Residue replacements in a minibinder for THAP domain-containing protein 4 from Cyclophyllidea

The surface covered by the binder combines a greasy patch with a charged rim. On the target, L23, L25, L26, F32, Y34, I56 and L153 supply most of the greasy area, with P27, H28 and P30 on a loop beside it. R61, H62 and H152 add polar character, and R117 and R145 bring positive charge. The target was THAP domain-containing protein 4, and the sequence modeled may be only one domain of it.

Target sequence: MADVHESMKRLSFLIGRWHGTGLGLLPHGPSFKYEEDLVIENIGQPNFAYSATSLIDGVTRHRESGFVKCHEGSQVLFCLADNLGTCSILLGTMETESKSTKIFLTSDSITRSPFNREPRVVEVVRDYKYDGEKLHLVVRLSTTRNSELSDHLQITYERKLN

The binder was a minibinder of 69 residues with three helices. In the starting design, helix 1 provided most of the interface. Its F8, L11, F15 and F16 lay against the greasy patch, while D6, D7 and E10 formed salt bridges with the target's R145. Helix 2 placed L35 and A38 on the target's P30. The loop after it ran along the target's S31, and helix 3 added L51, N52 and F55.

Starting binder sequence: DEDEVDDFLELLALFFGFDFGDNYDAVKKAAKKILKKAKKNKDGILSSEELNEFFDAYEKYYGADAKKR

In silico complex, binder last:
Amino acid sequence: MADVHESMKRLSFLIGRWHGTGLGLLPHGPSFKYEEDLVIENIGQPNFAYSATSLIDGVTRHRESGFVKCHEGSQVLFCLADNLGTCSILLGTMETESKSTKIFLTSDSITRSPFNREPRVVEVVRDYKYDGEKLHLVVRLSTTRNSELSDHLQITYERKLN
Amino acid sequence: DEDEVDDFLELLALFFGFDFGDNYDAVKKAAKKILKKAKKNKDGILSSEELNEFFDAYEKYYGADAKKR
């Protein structure tokens, strides 16, 4: 097993396999539940490999994959592509206080397949919090149809030991 | 409520990757029925049965004209 690269050591808490139950949120109306498997791997580079698989009733409904990088100890970048033809660069900062770590990311660029129809995602915010045991995520987004940022997904991941 | 149904379809497109194409109006009619049922849920959460009902309807509308719901 390769050692964690020095630039990535402060993100070492992310390494592992995670599972969570989340909610897809509507501004007005019912939510829906989904499950997600999140895998973050040390690959011996100044980055981690990232993979997330979302399931409803045991069926895969969404995938995204990419890499996580850290620069100058506190700048965090997620470079992600999903199975829907969206590619994103999410950029932000990491703050650690006591046993809690927060990572706040905003979209630096979003590119979509030219075959996708409206509405398009305009802005994404990912708000991660590691509390020393669980990893919490709220995703907010805006679109060409709804221009104000609103909560889109929320999920709490627990580490899988196997 | 037209905006609510459009919000629902937007969420499904963004999360599940549905591309409604020329079938948007037909899919919207199916979504209205499912949202009506879901509003009766006590916890404000769509059941997996309701979601699967929509997934089935979407598959029928996406590639062909569906005669049933």
């Amino acid at each position: 097993m390769a050692d964690v690269h020095e630039s990535m050591k402060r993100l070492s808490f992310l390494i592992g396999r995670w599972h969570g139950t989340g909610l897809g949120l509507l501004p007005h109306g019912p939510s829906f539940k989904y499950e997600e498997d999140l895998v973050i791997e040390n690959i011996g580079q100044p980055n981690f490999a990232y993979s997330a698989t979302s399931l409803i009733d045991g069926v895969t409904r969404h995938r995204e994959s990419g890499f996580v990088k850290c620069h100058e100890g506190s700048q965090v970048l997620f470079c992600l592509a999903d199975n829907l033809g969206t590619c994103s660069i999410l950029l932000g900062t990491m703050e650690t206080e006591s046993k809690s770590t927060k990572i706040f990311l905003t979209s630096d660029s979003i590119t979509r397949s030219p075959f996708n129809r409206e509405p398009r995602v305009v802005e994404v915010v990912r708000d991660y919090k590691y509390d020393g045991e669980k990893l919490h995520l709220v995703v907010r987004l805006s679109t060409t149809r709804n221009s104000e940022l609103s909560d889109h997904l929320q999920i709490t991941y627990e580490r899988k030991l196997n | 409520d037209e905006d609510e149904v459009d919000d629902f379809l937007e969420l499904l497109a963004l999360f599940f990757g549905f591309d409604f194409g020329d079938n948007y109006d037909a899919v919207k009619k199916a979504a209205k029925k499912i949202l009506k049922k879901a509003k009766k849920n006590k916890d404000g959460i769509l059941s997996s049965e309701e979601l699967n009902e929509f997934f089935d309807a979407y598959e029928k509308y996406y590639g062909a004209d569906a005669k049933k719901r």

Every structure here was computed, and each change in binding was likewise predicted, not measured. Replacements were made on the best design so far and were kept only when the candidate was predicted to bind better.

(1) The E10D + L11H + S48Q candidate looked, in the predictions, like a better binder than the starting design. E10 and L11 sat on helix 1, and S48 on helix 3. D10 kept the salt bridge with the target's R145 but lost the contacts of E10 with T143 and N146. L11 had rested on the target's L26 and F32; H11 stayed on L26 and hydrogen-bonded to the backbone of L25. Q48 rested against the target's D57, which S48 had hardly reached. The added polar contacts may have helped, but the replacements were not separated. All three were carried forward.

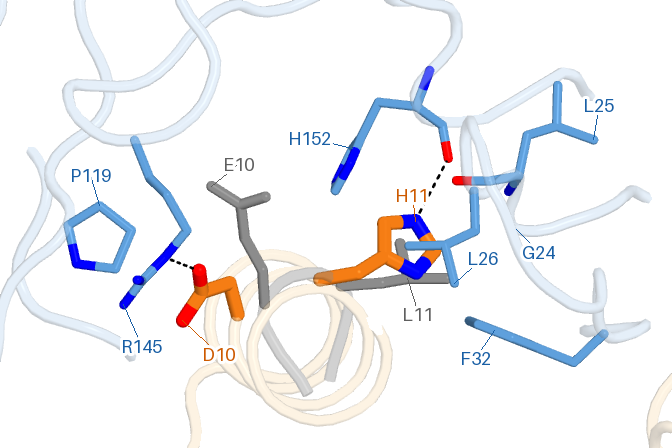
Close-up of E10D and L11H, with the old side chains in gray, the new ones in orange and target residues including L25, L26, F32, P119 and R145 in blue. Only one of the repeated predictions is pictured each time, with dashes for its possible hydrogen bonds; only those that persist from model to model count as bonds in the text.

(2) Modeling suggested that, upon F16Y + Q48M + F55I, the binder lost affinity for the target. F16, on helix 1, had lain on the target's F32, I56 and R61. Y16 kept those contacts, but the hydrogen bond from the residue's backbone to the target's N83 disappeared. M48 still touched the target's D57, while I55, on helix 3, had only faint contact with I56 and R61, where F55 had rested firmly. The smaller, non-aromatic side chain at position 55 may have contributed, though the three effects could not be told apart. The best design so far was unchanged.

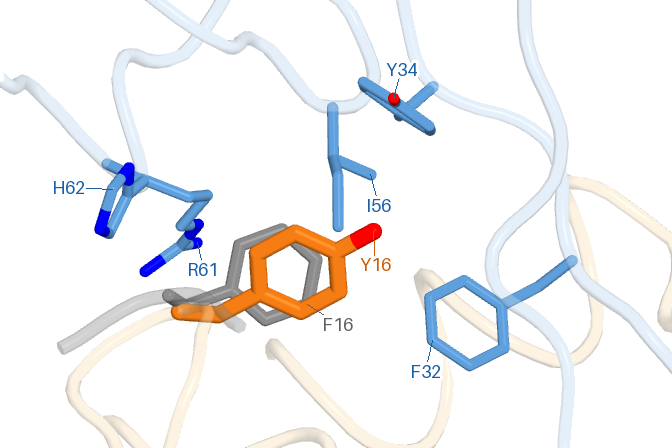
Close-up of F16Y beside target residues F32, Y34, I56, R61 and H62.

(3) The modeled complex suggested that L14F + F15R, versus the best design so far, loosened binding to the target. Both positions were on helix 1. F14 reached the target's P119 and T143 as well as V121, which L14 already touched. F15 had lain on the target's G24, F32, Y34, H152 and L153. R15 gave up most of that greasy contact for a salt bridge with E36 and a hydrogen bond to S54, and it sat close to the target's R126. Repulsion between like charges is a plausible cost, but the pair was tested only together. Neither replacement was kept.

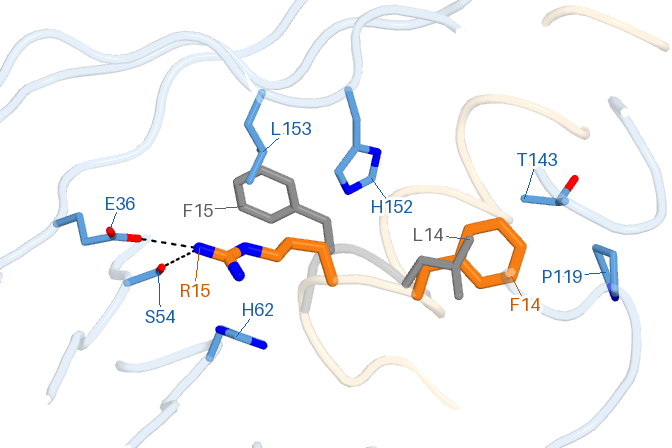
Close-up of L14F and F15R with target residues E36, S54, H62, P119, T143, H152 and L153.

(4) What L14Q produced, where the target was concerned, was predicted to be weaker binding. L14, on helix 1, rested on the target's V121, and Q14 stayed against the same residue. Elsewhere, D3 and D6 of the binder gained salt bridges with the target's R145, yet these did not rescue the prediction. Because this replacement was tested alone, the loss belongs to position 14. A likely reason is that a polar amide suits a greasy valine less well than leucine does. L14 was retained.

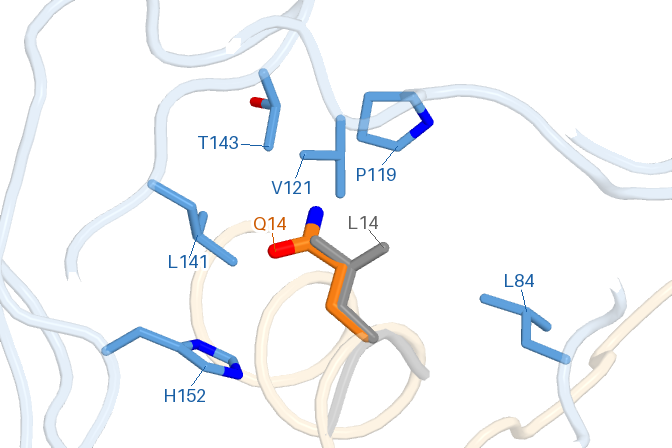
Close-up of L14Q with target residues L84, P119, V121, L141, T143 and H152.

(5) With I45L in place, the binder appeared, by prediction, to match the best design so far. I45 sat in the loop between helices 2 and 3, against the target's S31 and K33, and L45 touched the same two residues. Leucine and isoleucine are alike in size and greasiness, which probably explains the even result. The replacement was not carried forward.

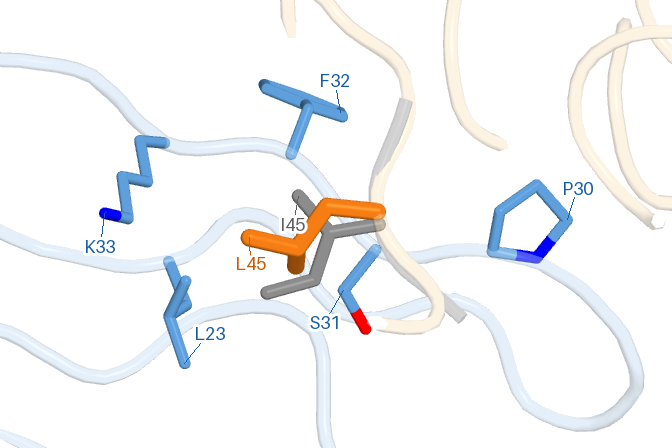
Close-up of I45L with target residues L23, P30, S31, F32 and K33.

(6) In terms of predicted binding, F15Q was a large improvement over the best design so far. On helix 1, F15 had covered the target's G24, F32, Y34, H152 and L153, and its backbone had hydrogen-bonded to H62. Q15 kept only H152 and L153 but added a hydrogen bond to H152. Greasy contact was therefore lost overall, so the size of the gain is not fully explained. One inference is that a neutral, polar side chain suits the polar H152. Q15 joined the best design.

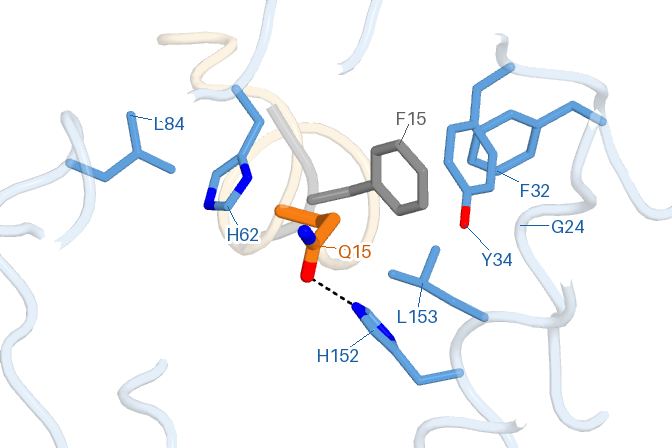
Close-up of F15Q with target residues G24, F32, Y34, H62, L84, H152 and L153.

(7) The F8I candidate looked, by prediction, like a much worse binder than the best design so far. F8, on helix 1, had lain on the target's L26 and F32. The model could not place I8 with confidence, so its contacts cannot be read. Since nothing else was altered, the predicted loss traces to the phenylalanine, perhaps because isoleucine lacks an aromatic ring to set against this greasy pair. F8 stayed.

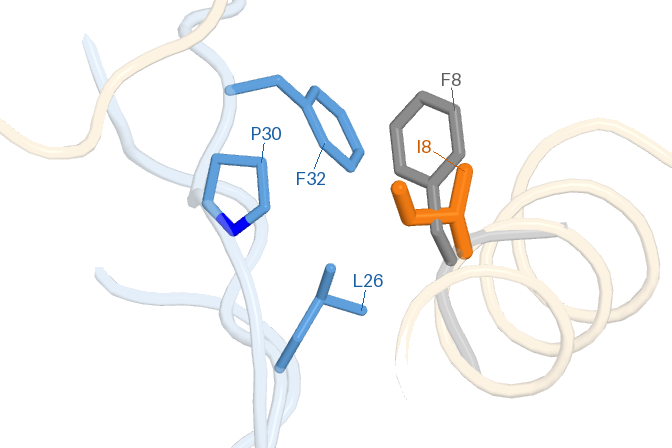
Close-up of F8I with target residues L26, P30 and F32.

(8) Modeling suggested that, upon F8W + Q48I, the binder lost affinity for the target. W8 kept the target's L26 and gained G29 and P30, including a hydrogen bond to the backbone of P30, but it left F32. On helix 3, I48 rested on the target's D57, which Q48 had barely met. H11 also lost its contacts with the target's G24 and L26. The larger tryptophan may have displaced its neighbors, and a greasy isoleucine is a poor partner for a charged aspartate; the two effects were not separated. Both replacements were dropped.

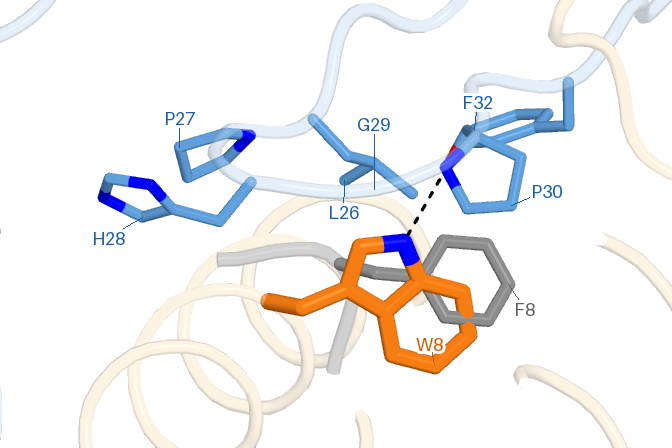
Close-up of F8W with target residues L26, P27, H28, G29, P30 and F32.

(9) The modeled complex suggested that G17M + A38I + I45Y, versus the best design so far, greatly loosened binding to the target. G17, in the loop after helix 1, had only brushed the target's R61 and L84. A38, on helix 2, had rested on P30, and I45 on L23, S31 and K33. None of the three new side chains was placed with confidence, so the contacts do not show which one did the harm. All were larger than the residues they replaced, and crowding is a possible cause. The best design so far stood.

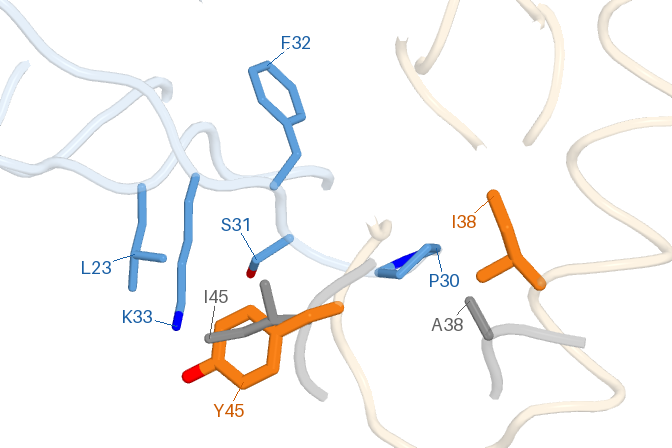
Close-up of A38I and I45Y with target residues L23, P30, S31, F32 and K33.

(10) What E4D + L51M produced, where the target was concerned, was predicted to be tighter binding. E4, near the start of helix 1, had touched the target's H28 and G29; the shorter D4 kept H28 alone. On helix 3, L51 had hardly met the target's F32, whereas M51 rested on it. The longer, flexible methionine offers a plausible reason, but the replacements came together and neither can be credited. Both were carried forward.

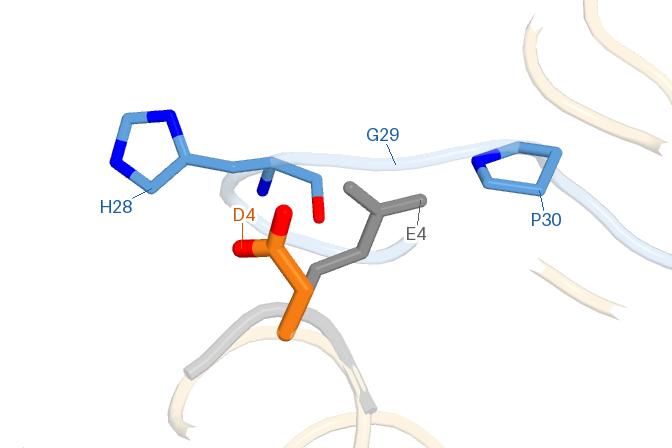
Close-up of E4D with target residues H28, G29 and P30.

(11) With F8L + F16Y in place, the binder appeared, by prediction, to fall far short of the best design so far. L8 still touched the target's L26 and F32. F16 had by now covered the target's F32, Y34, S54, I56, R61 and L153; Y16 lost Y34, S54 and L153 and gained H62. H11 also lost its hydrogen bond to the backbone of the target's H152. The added hydroxyl of tyrosine may fit this greasy pocket poorly, although the loss cannot be divided between the two positions. Both phenylalanines were kept.

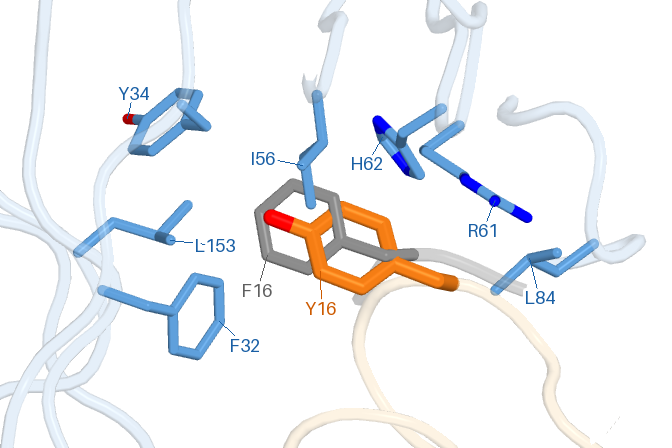
Close-up of F16Y with target residues F32, Y34, I56, R61, H62, L84 and L153.

(12) In terms of predicted binding, I45V + E49K was neither a gain nor a loss relative to the best design so far. V45 kept the target's L23 and K33 but let go of S31. E49, on helix 3, had no lasting contact with the target, and neither did K49. A small trim to one greasy side chain and a charge change away from the contacts would be expected to matter little. Neither was carried forward.

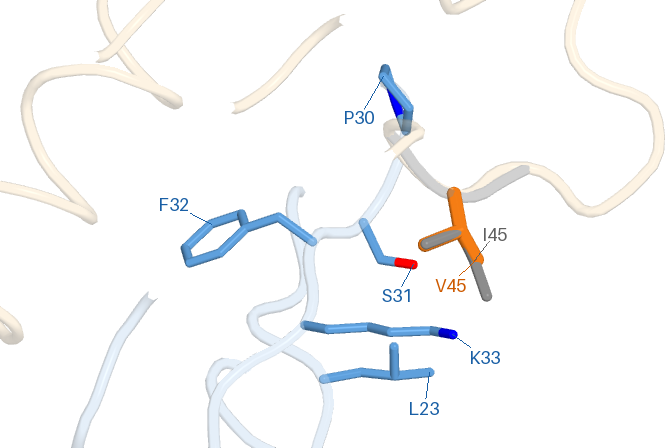
Close-up of I45V with target residues L23, P30, S31, F32 and K33.

(13) The F8L + F16Y + I45V candidate looked, by prediction, like a much worse binder than the best design so far. L8 again held the target's L26 and F32, and Y16 again gave up Y34, S54 and L153 for H62. V45 had only faint contact with its surroundings. Since I45V had appeared harmless alongside E49K, the loss more likely lay with positions 8 and 16, where the aromatic ring or its greasy character was altered. The best design so far remained in place.

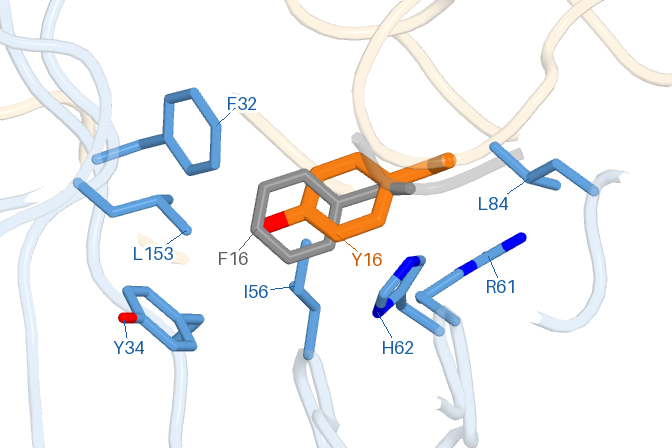
Close-up of F16Y, in the candidate with F8L and I45V, beside target residues F32, Y34, I56, R61, H62, L84 and L153.

(14) Modeling suggested that, upon G17D, the binder lost a great deal of affinity for the target. G17 had only brushed the target's R61 and L84, while D17 rested on L84. Nearby, F8 lost the target's F32, and F16 lost Y34 and S54. This was a single replacement, so the loss belongs to position 17. A charged side chain is a poor match for a leucine, and there may be little room for any side chain here. G17 was retained.

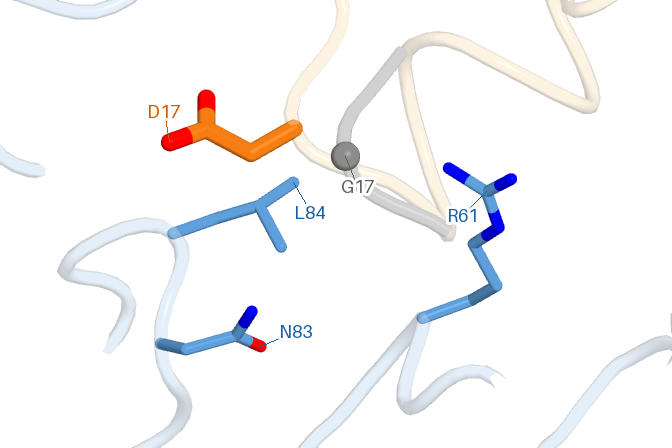
Close-up of G17D with target residues R61, N83 and L84.

(15) The modeled complex suggested that D3E + G21E, versus the best design so far, did not change predicted binding to the target. D3, at the start of helix 1, had no lasting contact, and E3 had none either. G21, in the loop after helix 1, had barely approached the target's R117, and E21 formed no steady contact with it despite the opposite charge. With so little touching the target before or after, an even result is unsurprising. Neither replacement was kept.

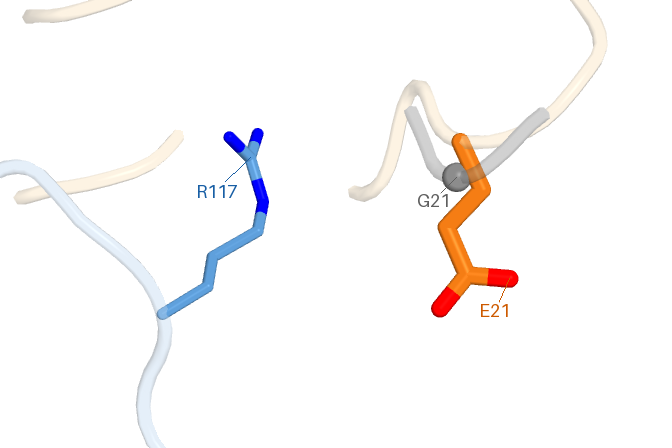
Close-up of G21E with target residue R117.

(16) What D4H + F16L + N52E produced, where the target was concerned, was predicted to be much weaker binding. H4 still rested on the target's H28. L16 kept F32 but lost Y34, S54, I56, R61 and L153. On helix 3, E52 placed a negative charge close to the target's D57, which N52 had barely touched. The smaller side chain at 16 and the like charges at 52 are both plausible causes, and they were not separated. All three were discarded.

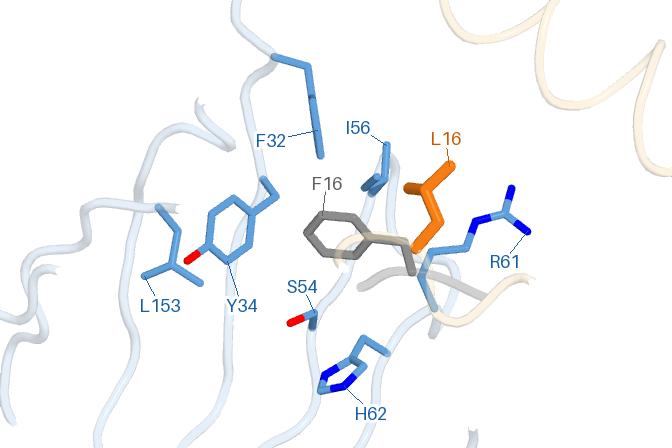
Close-up of F16L with target residues F32, Y34, S54, I56, R61, H62 and L153.

(17) With L14G + F16V + F18L in place, the binder appeared, by prediction, to underperform the best design so far by a wide margin. L14 had rested on the target's P119, and G14 offered no side chain to do so. V16 kept only R61 out of the broad contact made by F16. F18, in the loop after helix 1, had also lain on R61, which L18 did not hold. Every replacement removed bulk, which may account for the loss, though not for each one's share. None was carried forward.

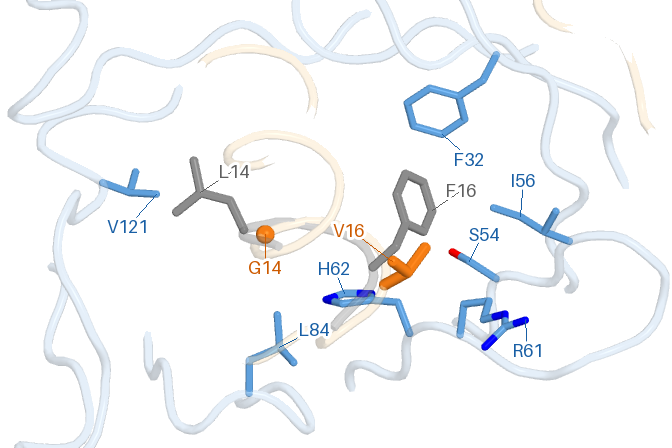
Close-up of L14G and F16V with target residues F32, S54, I56, R61, H62, L84 and V121.

(18) In terms of predicted binding, H11F + F16Y + F55T was a large step backward from the best design so far. H11 had touched the target's G24, L26, F32 and H152 and hydrogen-bonded to H152. F11 kept the contacts but could not make the hydrogen bonds. Y16 once more lost Y34, S54 and L153, and T55, on helix 3, barely met R61, where F55 had rested on I56 and D57. Lost polar bonding at 11 and lost aromatic bulk at 55 may both have counted, but the replacements were not isolated. The best design so far was unchanged.

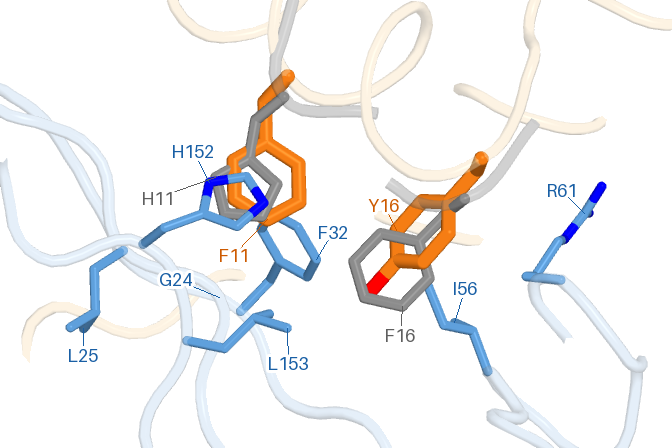
Close-up of H11F and F16Y with target residues G24, L25, F32, I56, R61, H152 and L153.

The best design overall was therefore the one reached with E4D + L51M. Relative to the start it carried E4D, E10D, L11H, F15Q, S48Q and L51M, and it was predicted to bind far better.

Final binder sequence: DEDDVDDFLDHLALQFGFDFGDNYDAVKKAAKKILKKAKKNKDGILSQEEMNEFFDAYEKYYGADAKKR

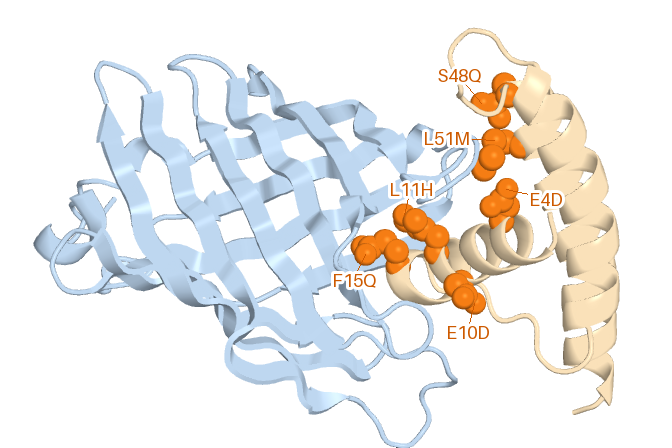
The whole final complex, with the target in pale blue, the binder in pale orange and the side chains that differ from the start as orange spheres.

What this target wants from a binder, as far as the predictions go, is an aromatic core on helix 1 with selected polar contacts around it. Position 8 favored phenylalanine against the target's L26 and F32: isoleucine alone was costly, and leucine and tryptophan appeared only in weaker combinations. Position 16 also favored phenylalanine, over F32, Y34, I56 and L153. Tyrosine, leucine and valine all accompanied losses there, though never alone.

Beside that core, polar side chains had a place. Glutamine at 15 was strongly favored next to H152, whereas arginine, tested with L14F, was not. Histidine at 11 belonged to a favored combination and hydrogen-bonded to H152. An acid at 10 held a salt bridge with R145. Position 14 favored leucine near P119 and V121, and glutamine there was unfavorable by itself.

Toward the edges, position 45 accepted similar greasy side chains beside L23 and K33. Methionine at 51 and phenylalanine at 55 suited the greasy surface, though neither was tested alone. Near D57, glutamine at 48 could hydrogen-bond, while a negative charge at 52 is best avoided on charge grounds. Glycine at 17 should be left alone: aspartate was clearly unfavorable, and methionine appeared in a failed combination. Changes at 3, 21 and 49, away from steady contact, offered little to gain.